The target is a type II toxin-antitoxin system RelE/ParE family toxin from an unclassified Bifidobacterium.

Target sequence: MIDELAKHIKNDNIKIDNSIGYAMGNFQVEFYALPNGKEPMQKLLNSVDEKMARKLLDDIDMLRVYGNSLREPYSKRVSGGIFELRVRQSTNDVRALYFFMKGRRIIITNGFVKKQNKLPLVELSRAKRYRKDWSERKA

Starting binder sequence: MKKLTLKELNEEYVELFIQMHRELMEQGVSSEDAIKMMFKLYRIFKNSGIEEALKEFEEFLKEHKEKKQ

A model of the two together, with the target as the first chain:
């Protein structure tokens, strides 16, 4: 079955509009690290309960699969090329902010526990600063 | 207490899951329903292994074809 499924799916007839959906798959995900090596997203993972940490990592794996094909309710474009991965576990609601780089790369900058319906401006500002820092050091 | 970290996903599994999504689309499942199913299948994979996830995938396709009749 897997071999037949693989053969069937590699058919070019599944190719979708060049602008969207074609970018699915084979994304590399990494956590942004401050110049001192600390990773804000890893700090969040360490601070939440184990069930939430597992769900976050599972949903991040879905970023590897889908990339920019994810949409609501799983992901939303927020501002200036920053996207928000939305992760729920029980009554906990966690958000991870990320951006895309060329070469099918996704950089997760920071995350937070959501207490209100709106994105905290401080977290968005941090994500934009981290993206600038990442781009300047990895460019 | 165990520290959970970002780990490399086996690229063979990534490719398989992409293929499963494309098969759902080929069978006429909407993109929204396909993504929902793939999130469910990934959790089954993580909890119960790839064989159980593939079993659920096959069952979903069978039920989808029956609804089309």
């Amino acid at each position: 079955m897997i071999d037949e499924l693989a053969k069937h799916i590699k058919n070019d007839n599944i190719k979708i509009d060049n602008s969207i959906g074609y970018a699915m798959g084979n994304f590399q995900v990494e956590f942004y690290a401050l110049p001192n090596g600390k990773e804000p997203m890893q700090k969040l993972l360490n601070s939440v309960d184990e069930k939430m940490a597992r769900k976050l990592l599972d949903d991040i794996d879905m970023l590897r699969v889908y990339g920019n094909s994810l949409r609501e309710p799983y992901s939303k474009r927020v501002s200036g090329g920053i996207f928000e991965l939305r992760v729920r576990q029980s009554t906990n609601d966690v958000r991870a902010l990320y951006f895309f780089m060329k070469g099918r790369r996704i950089i997760i900058t920071n995350g937070f526990v959501k207490k209100q319906n709106k994105l905290p401006l401080v977290e968005l500002s941090r994500a934009k600063r981290y993206r600038k820092d990442w781009s300047e050091r990895k460019a | 207490m165990k520290k959970l970290t970002l780990k490399e996903l086996n690229e063979e599994y990534v490719e398989l899951f992409i293929q499963m999504h494309r098969e759902l689309m080929e069978q006429g499942v909407s993109s929204e329903d396909a993504i929902k199913m793939m999130f469910k299948l990934y959790r089954i994979f993580k909890n119960s292994g790839i064989e159980e996830a593939l079993k659920e995938f096959e069952e979903f396709l069978k039920e989808h074809k029956e609804k089309k009749q």

Every structure and binding outcome here is a computational prediction, and none comes from an experiment.

## Positions 39 and 43

Briefly, what do Phe39Tyr and Arg43Met in the binder do to predicted binding? They impair it. In the parent sequence, Phe39 rests against the target's Asp59, Met62, Leu70 and Tyr74. The candidate docks differently, with Tyr39 on the target's Ile20 and Ala23, while Met43 gives up a faint contact with the target's Lys55. The added hydroxyl may suit the original site poorly, though either mutation could be responsible.

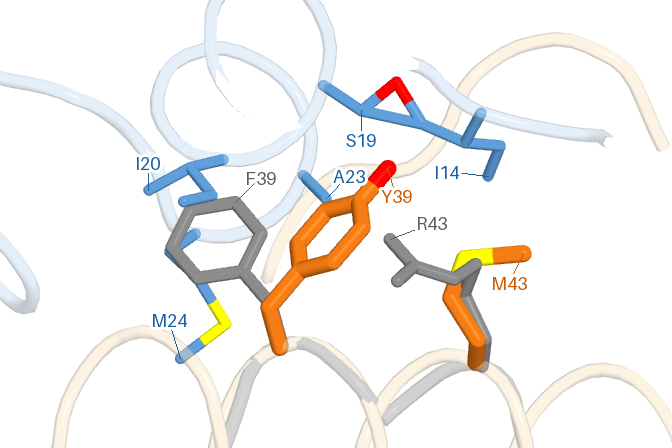
Phe39Tyr and Arg43Met near target Ile20 and Ala23, with the old binder laid onto the new pose, old side chains gray, new ones orange and target residues blue. Throughout, dashed lines are the polar contacts of just the one model drawn; the description keeps to bonds found in a majority of the models.

## Positions 8, 9 and 38

Is a candidate with Glu8Gln, Leu9Ile and Met38Arg a weaker or stronger partner? Much weaker, the prediction says. The parent's Leu9 lies against the target's Asp61 and Arg64, Glu8 grazes that arginine, and Met38 meets the target's Tyr66. The candidate finds no reliable placement, so we cannot trace which change matters.

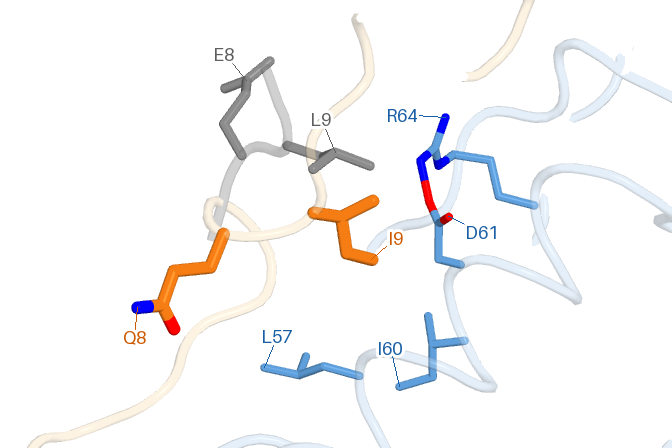
Leu9Ile and Glu8Gln with target Leu57, Ile60, Asp61 and Arg64.

## Positions 5 and 6

What verdict would you give Thr5Lys with Leu6Gln? Very unfavourable; predicted binding drops sharply. The binder's Thr5 is only lightly engaged, but Leu6 nestles against the target's strand residues Val29, Glu30 and Phe31. A polar amide plausibly suits that largely greasy patch badly, although the candidate docks too uncertainly to confirm it.

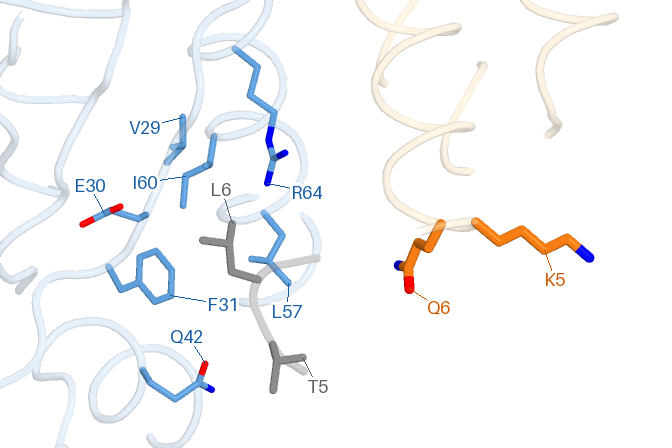
Leu6Gln and Thr5Lys laid onto the earlier pose, with target Val29, Glu30, Phe31 and Gln42.

## Positions 8 and 42

If we make Glu8Pro and Tyr42Val, do we lose affinity? Yes, predicted affinity falls a long way. The binder's Tyr42 spans the target's Asp58, Asp61 and Met62 and hydrogen bonds to Asp61. Short, nonpolar valine keeps only Met62, a likely cost, while Pro8 still brushes the target's Arg64. New salt bridges from the binder's Lys46 to both aspartates do not rescue the candidate.

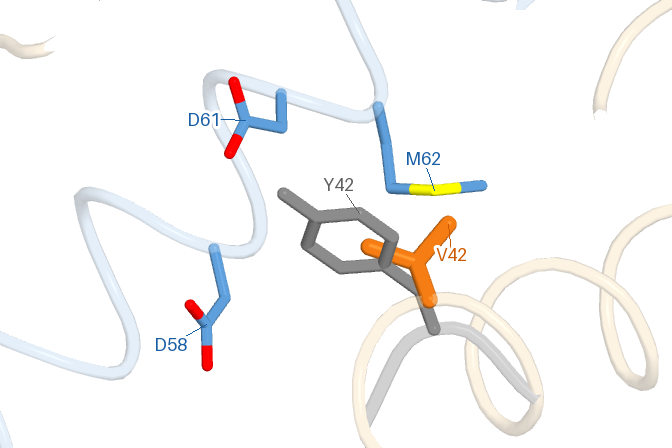
Tyr42Val with target Asp58, Asp61 and Met62.

## Positions 19, 22 and 26

If Gln19Lys, Arg22Asn and Glu26Leu were adopted, would they be worth keeping? Yes, predicted binding improves, and this candidate becomes the parent sequence. The contacts do not explain why. The binder's Gln19 and Arg22 leaned on the target's Ile9 and Met24 respectively, whereas Lys19 and Asn22 only skim the surface and Leu26 has no lasting contact.

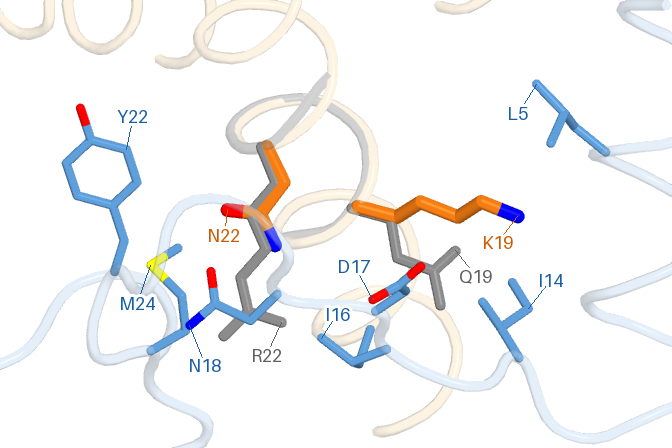
Gln19Lys and Arg22Asn near target Leu5, Ile14 and Met24, with the old binder laid onto the new pose.

## Positions 12, 39 and 58

What happens to predicted binding with Glu12Lys, Phe39Leu and Glu58Phe? It is badly impaired. The binder again docks differently, and Leu39 meets the target's Met24 instead of the site around Met62. Neither Lys12 nor Phe58 holds a contact, whereas the binder's Glu58 had touched the target's Ile2. With tyrosine and leucine both displaced, position 39 may need the shape of phenylalanine itself.

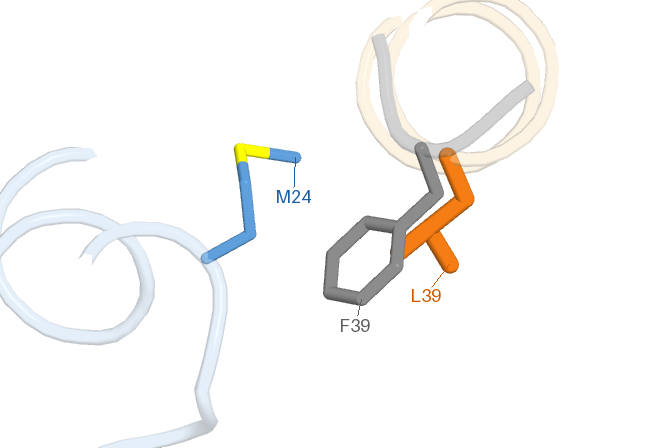
Phe39Leu with target Met24, the old binder laid onto the new pose.

## Positions 6, 46 and 50

Do Leu6Trp, Lys46Arg and Ile50Glu make a weaker or stronger partner? Weaker, according to the model. The binder shifts, and Trp6 leaves the target's Glu30 and Phe31 for Leu57 and Asp61, hydrogen bonding to Asp58. Arg46 forms salt bridges with both of those aspartates, and Glu50 grazes the target's Ala6. The new bonds look attractive, but tryptophan may be too bulky for leucine's place.

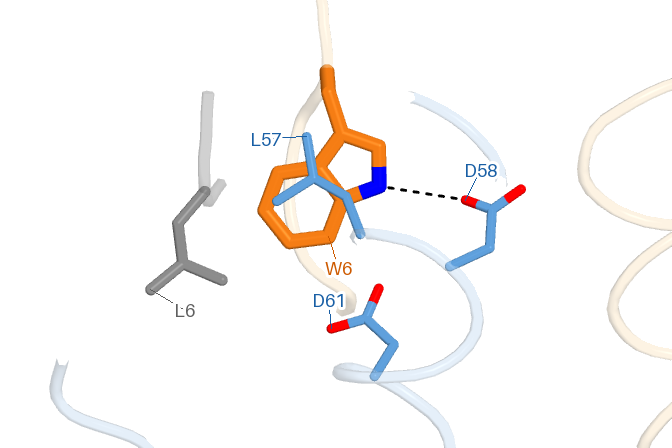
Leu6Trp with target Leu57, Asp58 and Asp61, the old binder laid onto the new pose.

## Positions 42, 46 and 54

How would you judge Tyr42Gln, Lys46Pro and Leu54Tyr? Very unfavourably; computed binding goes far down. In a shifted pose, Gln42 hydrogen bonds to the backbone of the target's Asp58 but loses Asp61. Pro46 lets go of Asp58 and, lacking a backbone NH, may also disturb the binder's second helix. Tyr54 moves from the target's Ile2 and Leu5 to His8, Ile9 and Asp12.

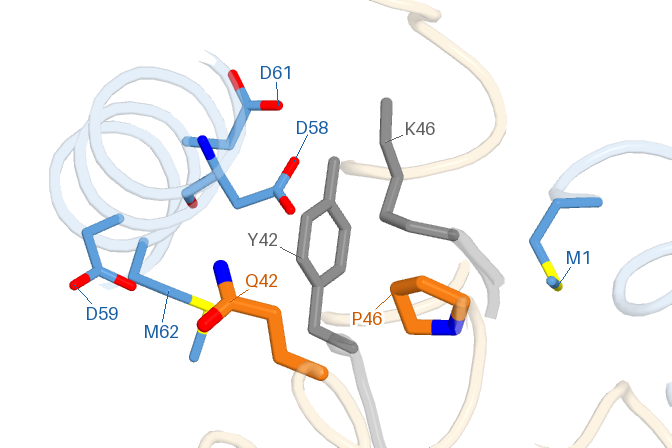
Tyr42Gln and Lys46Pro with target Met1, Asp58, Asp61 and Met62.

## Positions 5, 14 and 54

Do we lose affinity by making Thr5Tyr, Val14His and Leu54Met? No, predicted affinity is about the same, and the parent sequence stays. His14 covers the target's Asn26 and Val65 as valine did, Tyr5 settles against the target's Gln42, and Met54 keeps the target's Leu5 while losing Ile2. These positions seem to allow some variety.

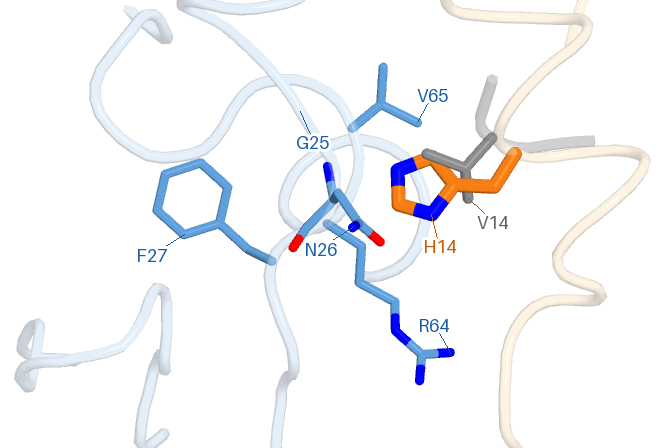
Val14His with target Asn26, Arg64 and Val65.

## Positions 3, 8 and 9

Would Lys3Gln, Glu8Trp and Leu9Gln be worth keeping? No, modelled binding declines. The binder's Leu9 lay against the target's Asp61 and Arg64, but Gln9 hardly reaches Asp61. Trp8 now covers that pair, apparently without making up the difference. Gln3 brushes the target's Asn46 just as lysine did.

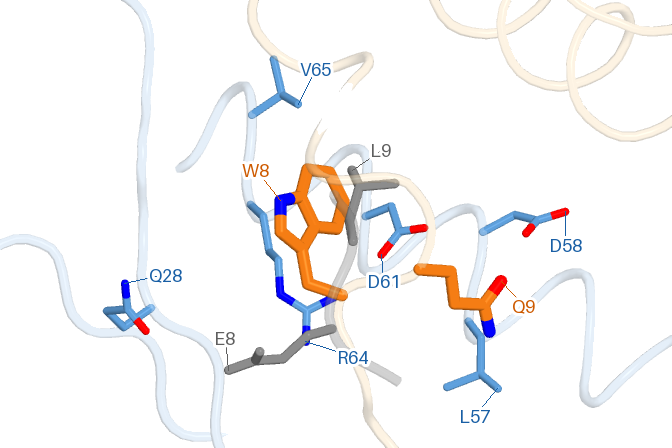
Glu8Trp and Leu9Gln with target Gln28, Asp61 and Arg64.

## Positions 9 and 58

In brief, what do Leu9Lys and Glu58Met do to predicted binding? They impair it. Lys9 keeps only a glancing contact with the target's Arg64, and Met58 loses the target's Ile2. The binder's Asn10 gains hydrogen bonds to the target's Asn26, Phe27 backbone and Arg64, yet the candidate still trails. Leucine's fit against the aliphatic part of Arg64 may be hard to replace.

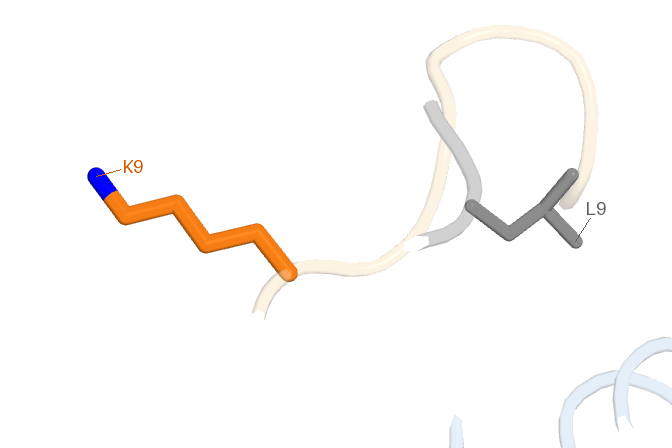
Leu9Lys, with the old binder laid onto the new pose and no target residue close enough to draw.

## Positions 3, 6 and 16

Is the candidate with Lys3Thr, Leu6Phe and Leu16Phe a weaker or stronger partner? Far weaker, the computation suggests. Phe6 keeps the target's Phe31 but trades Glu30 for Leu57, and the nearby binder residue Leu4 loses the target's Arg54. Thr3 drops a faint contact with the target's Asn46, while Phe16 stays on the target's Ile9. A larger ring at position 6 may unsettle the binder's N-terminal loop.

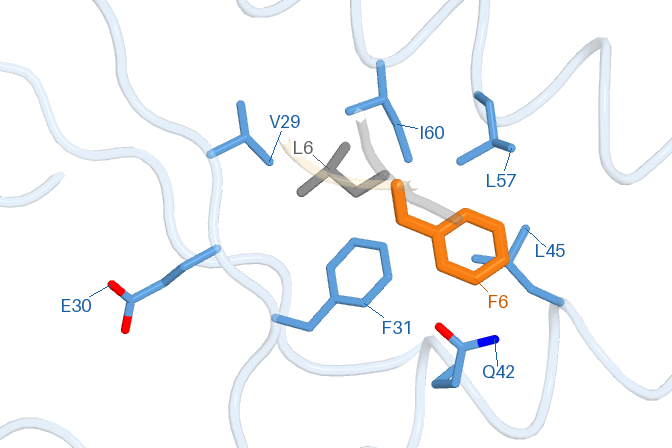
Leu6Phe with target Val29, Glu30, Phe31 and Leu57.

## Positions 7, 26 and 54

What is your verdict on Lys7Arg, Leu26Gln and Leu54Tyr? Neutral; predicted binding is roughly flat, so the parent sequence stands. The binder's Lys7 made a backbone hydrogen bond to the target's Arg64, whereas Arg7 meets the target's Leu57 and forms salt bridges with Asp58 and Asp61. Meanwhile the binder's Val14 loses the target's Asn26 and Val65, so gains and losses may cancel. Gln26 stays clear of the target, and Tyr54 keeps the target's Leu5.

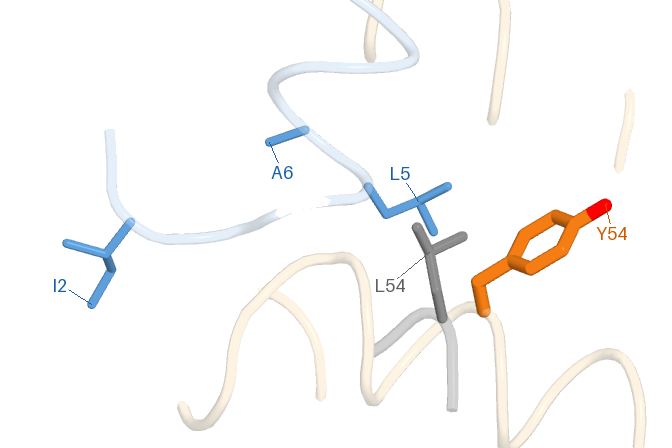
Leu54Tyr with target Ile2, Leu5 and Ala6.

## Positions 38 and 47

If we make Met38Asn and Asn47Arg, does affinity suffer? No, we gain predicted affinity, and both mutations enter the parent sequence. The binder's Met38 simply rested against the target's Tyr66; Asn38 keeps that contact and adds a hydrogen bond, as a small amide can with a tyrosine. Position 47 has no stable contact before or after. The new bond is the likelier explanation, though neither mutation is tested alone.

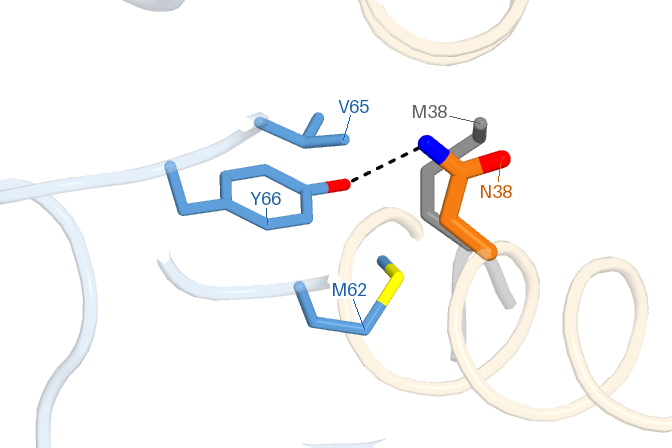
Met38Asn with target Met62, Val65 and Tyr66.

## Positions 13 and 22

Would Tyr13Asn and Asn22Ala be worth adopting? No, binding is predicted to decline. The pose shifts, Asn13 brushes the target's Asp61, and position 22 swaps light contacts with the target's Gly21 and Met24 for one with Ile16. Such faint contacts explain little. Tyr13 had no lasting hold on the target, so it may instead support the binder's own fold.

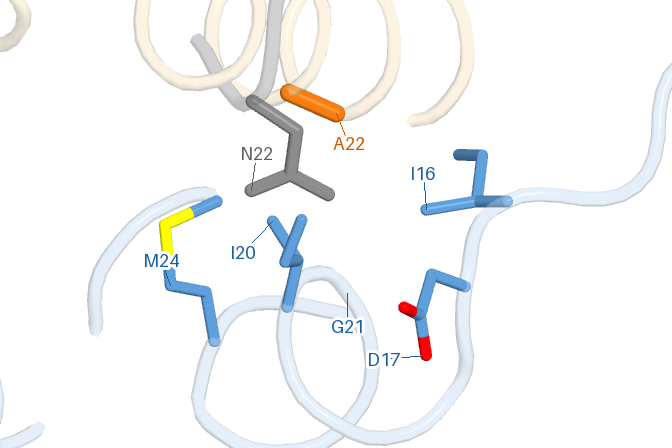
Asn22Ala with target Ile16, Gly21 and Met24.

## Positions 1, 38 and 39

What is the predicted effect of Met1Gln, Asn38Glu and Phe39His? Binding is severely impaired. The parent's Met1 only grazes the target's Glu50, but Asn38 bonds to the target's Tyr66 and Phe39 occupies the adjacent site. The candidate has no dependable pose. A charge at 38 and a polar ring at 39 are both plausible causes, in keeping with the earlier Arg38 and Tyr39 candidates.

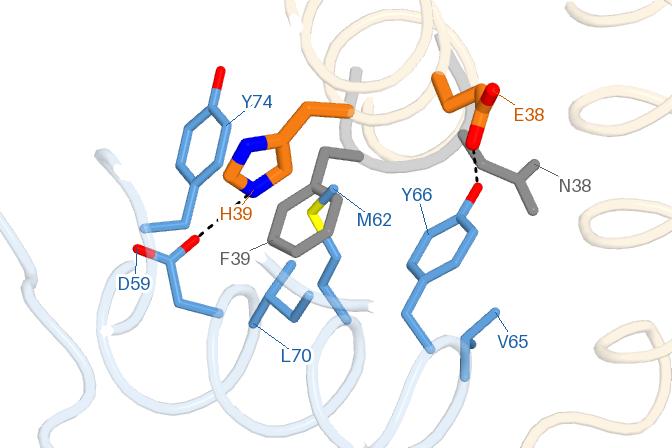
Phe39His and Asn38Glu with target Met62, Tyr66, Leu70 and Tyr74.

## Positions 18, 36 and 54

Do Ile18Thr, Lys36Phe and Leu54Met give a weaker or stronger partner? Much weaker, in the prediction. Thr18 keeps the target's Gly25 and adds Met24, Phe36 skims the target's Tyr74 as lysine did, and Met54 sits more firmly on the target's Leu5. Nothing here explains the drop. Met54 appeared in a neutral candidate earlier, which points tentatively to the other two mutations.

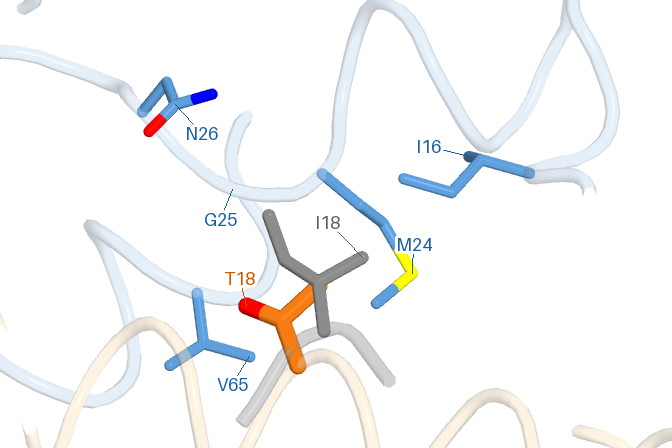
Ile18Thr with target Met24, Gly25 and Asn26.

## Positions 6 and 22

What verdict would you give Leu6Phe with Asn22Tyr? Unfavourable; predicted binding goes down. Phe6 keeps the target's Val29 and Phe31 and reaches Leu57, Ile60 and Arg64, but again loses Glu30. Tyr22 lies against the target's Ile16 and Met24. Broader contact evidently need not mean a better fit.

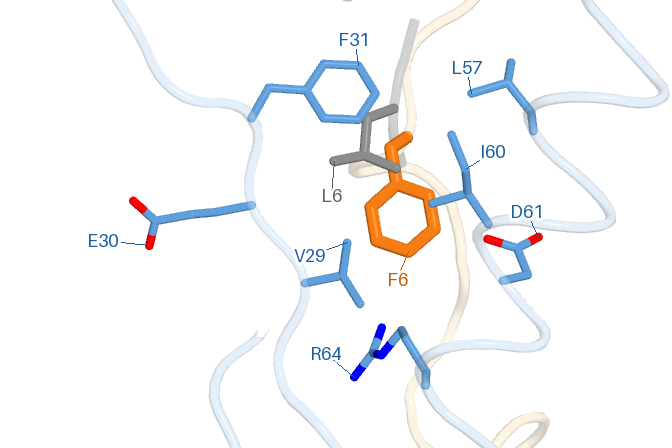
Leu6Phe with target Val29, Phe31, Leu57, Ile60 and Arg64.

## What the target wants

The best design carries Gln19Lys, Arg22Asn, Glu26Leu, Met38Asn and Asn47Arg. It is predicted to bind far better than the starting binder, with a confidently modelled interface.

Final binder sequence: MKKLTLKELNEEYVELFIKMHNELMLQGVSSEDAIKMNFKLYRIFKRSGIEEALKEFEEFLKEHKEKKQ

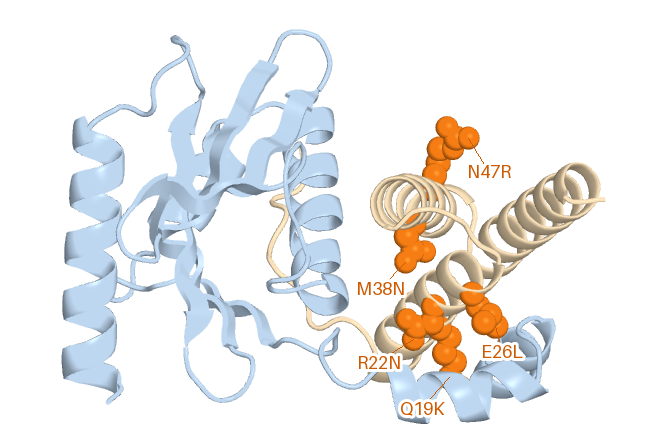
The whole final complex, with the target pale blue, the binder pale orange and side chains that differ from the start as orange spheres.

In the binder's N-terminal loop, the predictions favour leucine at 6, against the target's Val29, Glu30 and Phe31, and at 9, against Asp61 and Arg64. Backbone hydrogen bonds from the binder's Leu4 and Lys7 reach the target's Gln42 and Arg64 respectively, and the binder's Glu8 forms a salt bridge with that arginine.

In the helices, they favour phenylalanine at 39, among the target's Asp59, Met62, Leu70 and Tyr74, and tyrosine at 42, which both covers Met62 and hydrogen bonds to Asp61. A small neutral amide suits 38, where it joins the binder's His21 in hydrogen bonding to the target's Tyr66. Positions 5, 7, 14 and 54 appear more forgiving.

Because the mutations always come in groups, each preference is an inference. The predictions argue against polar or aromatic replacements at 6, replacing Leu9 or Phe39, placing a charge at 38 and shrinking Tyr42. They also give no reason to trade these contacts for extra salt bridges or hydrogen bonds elsewhere.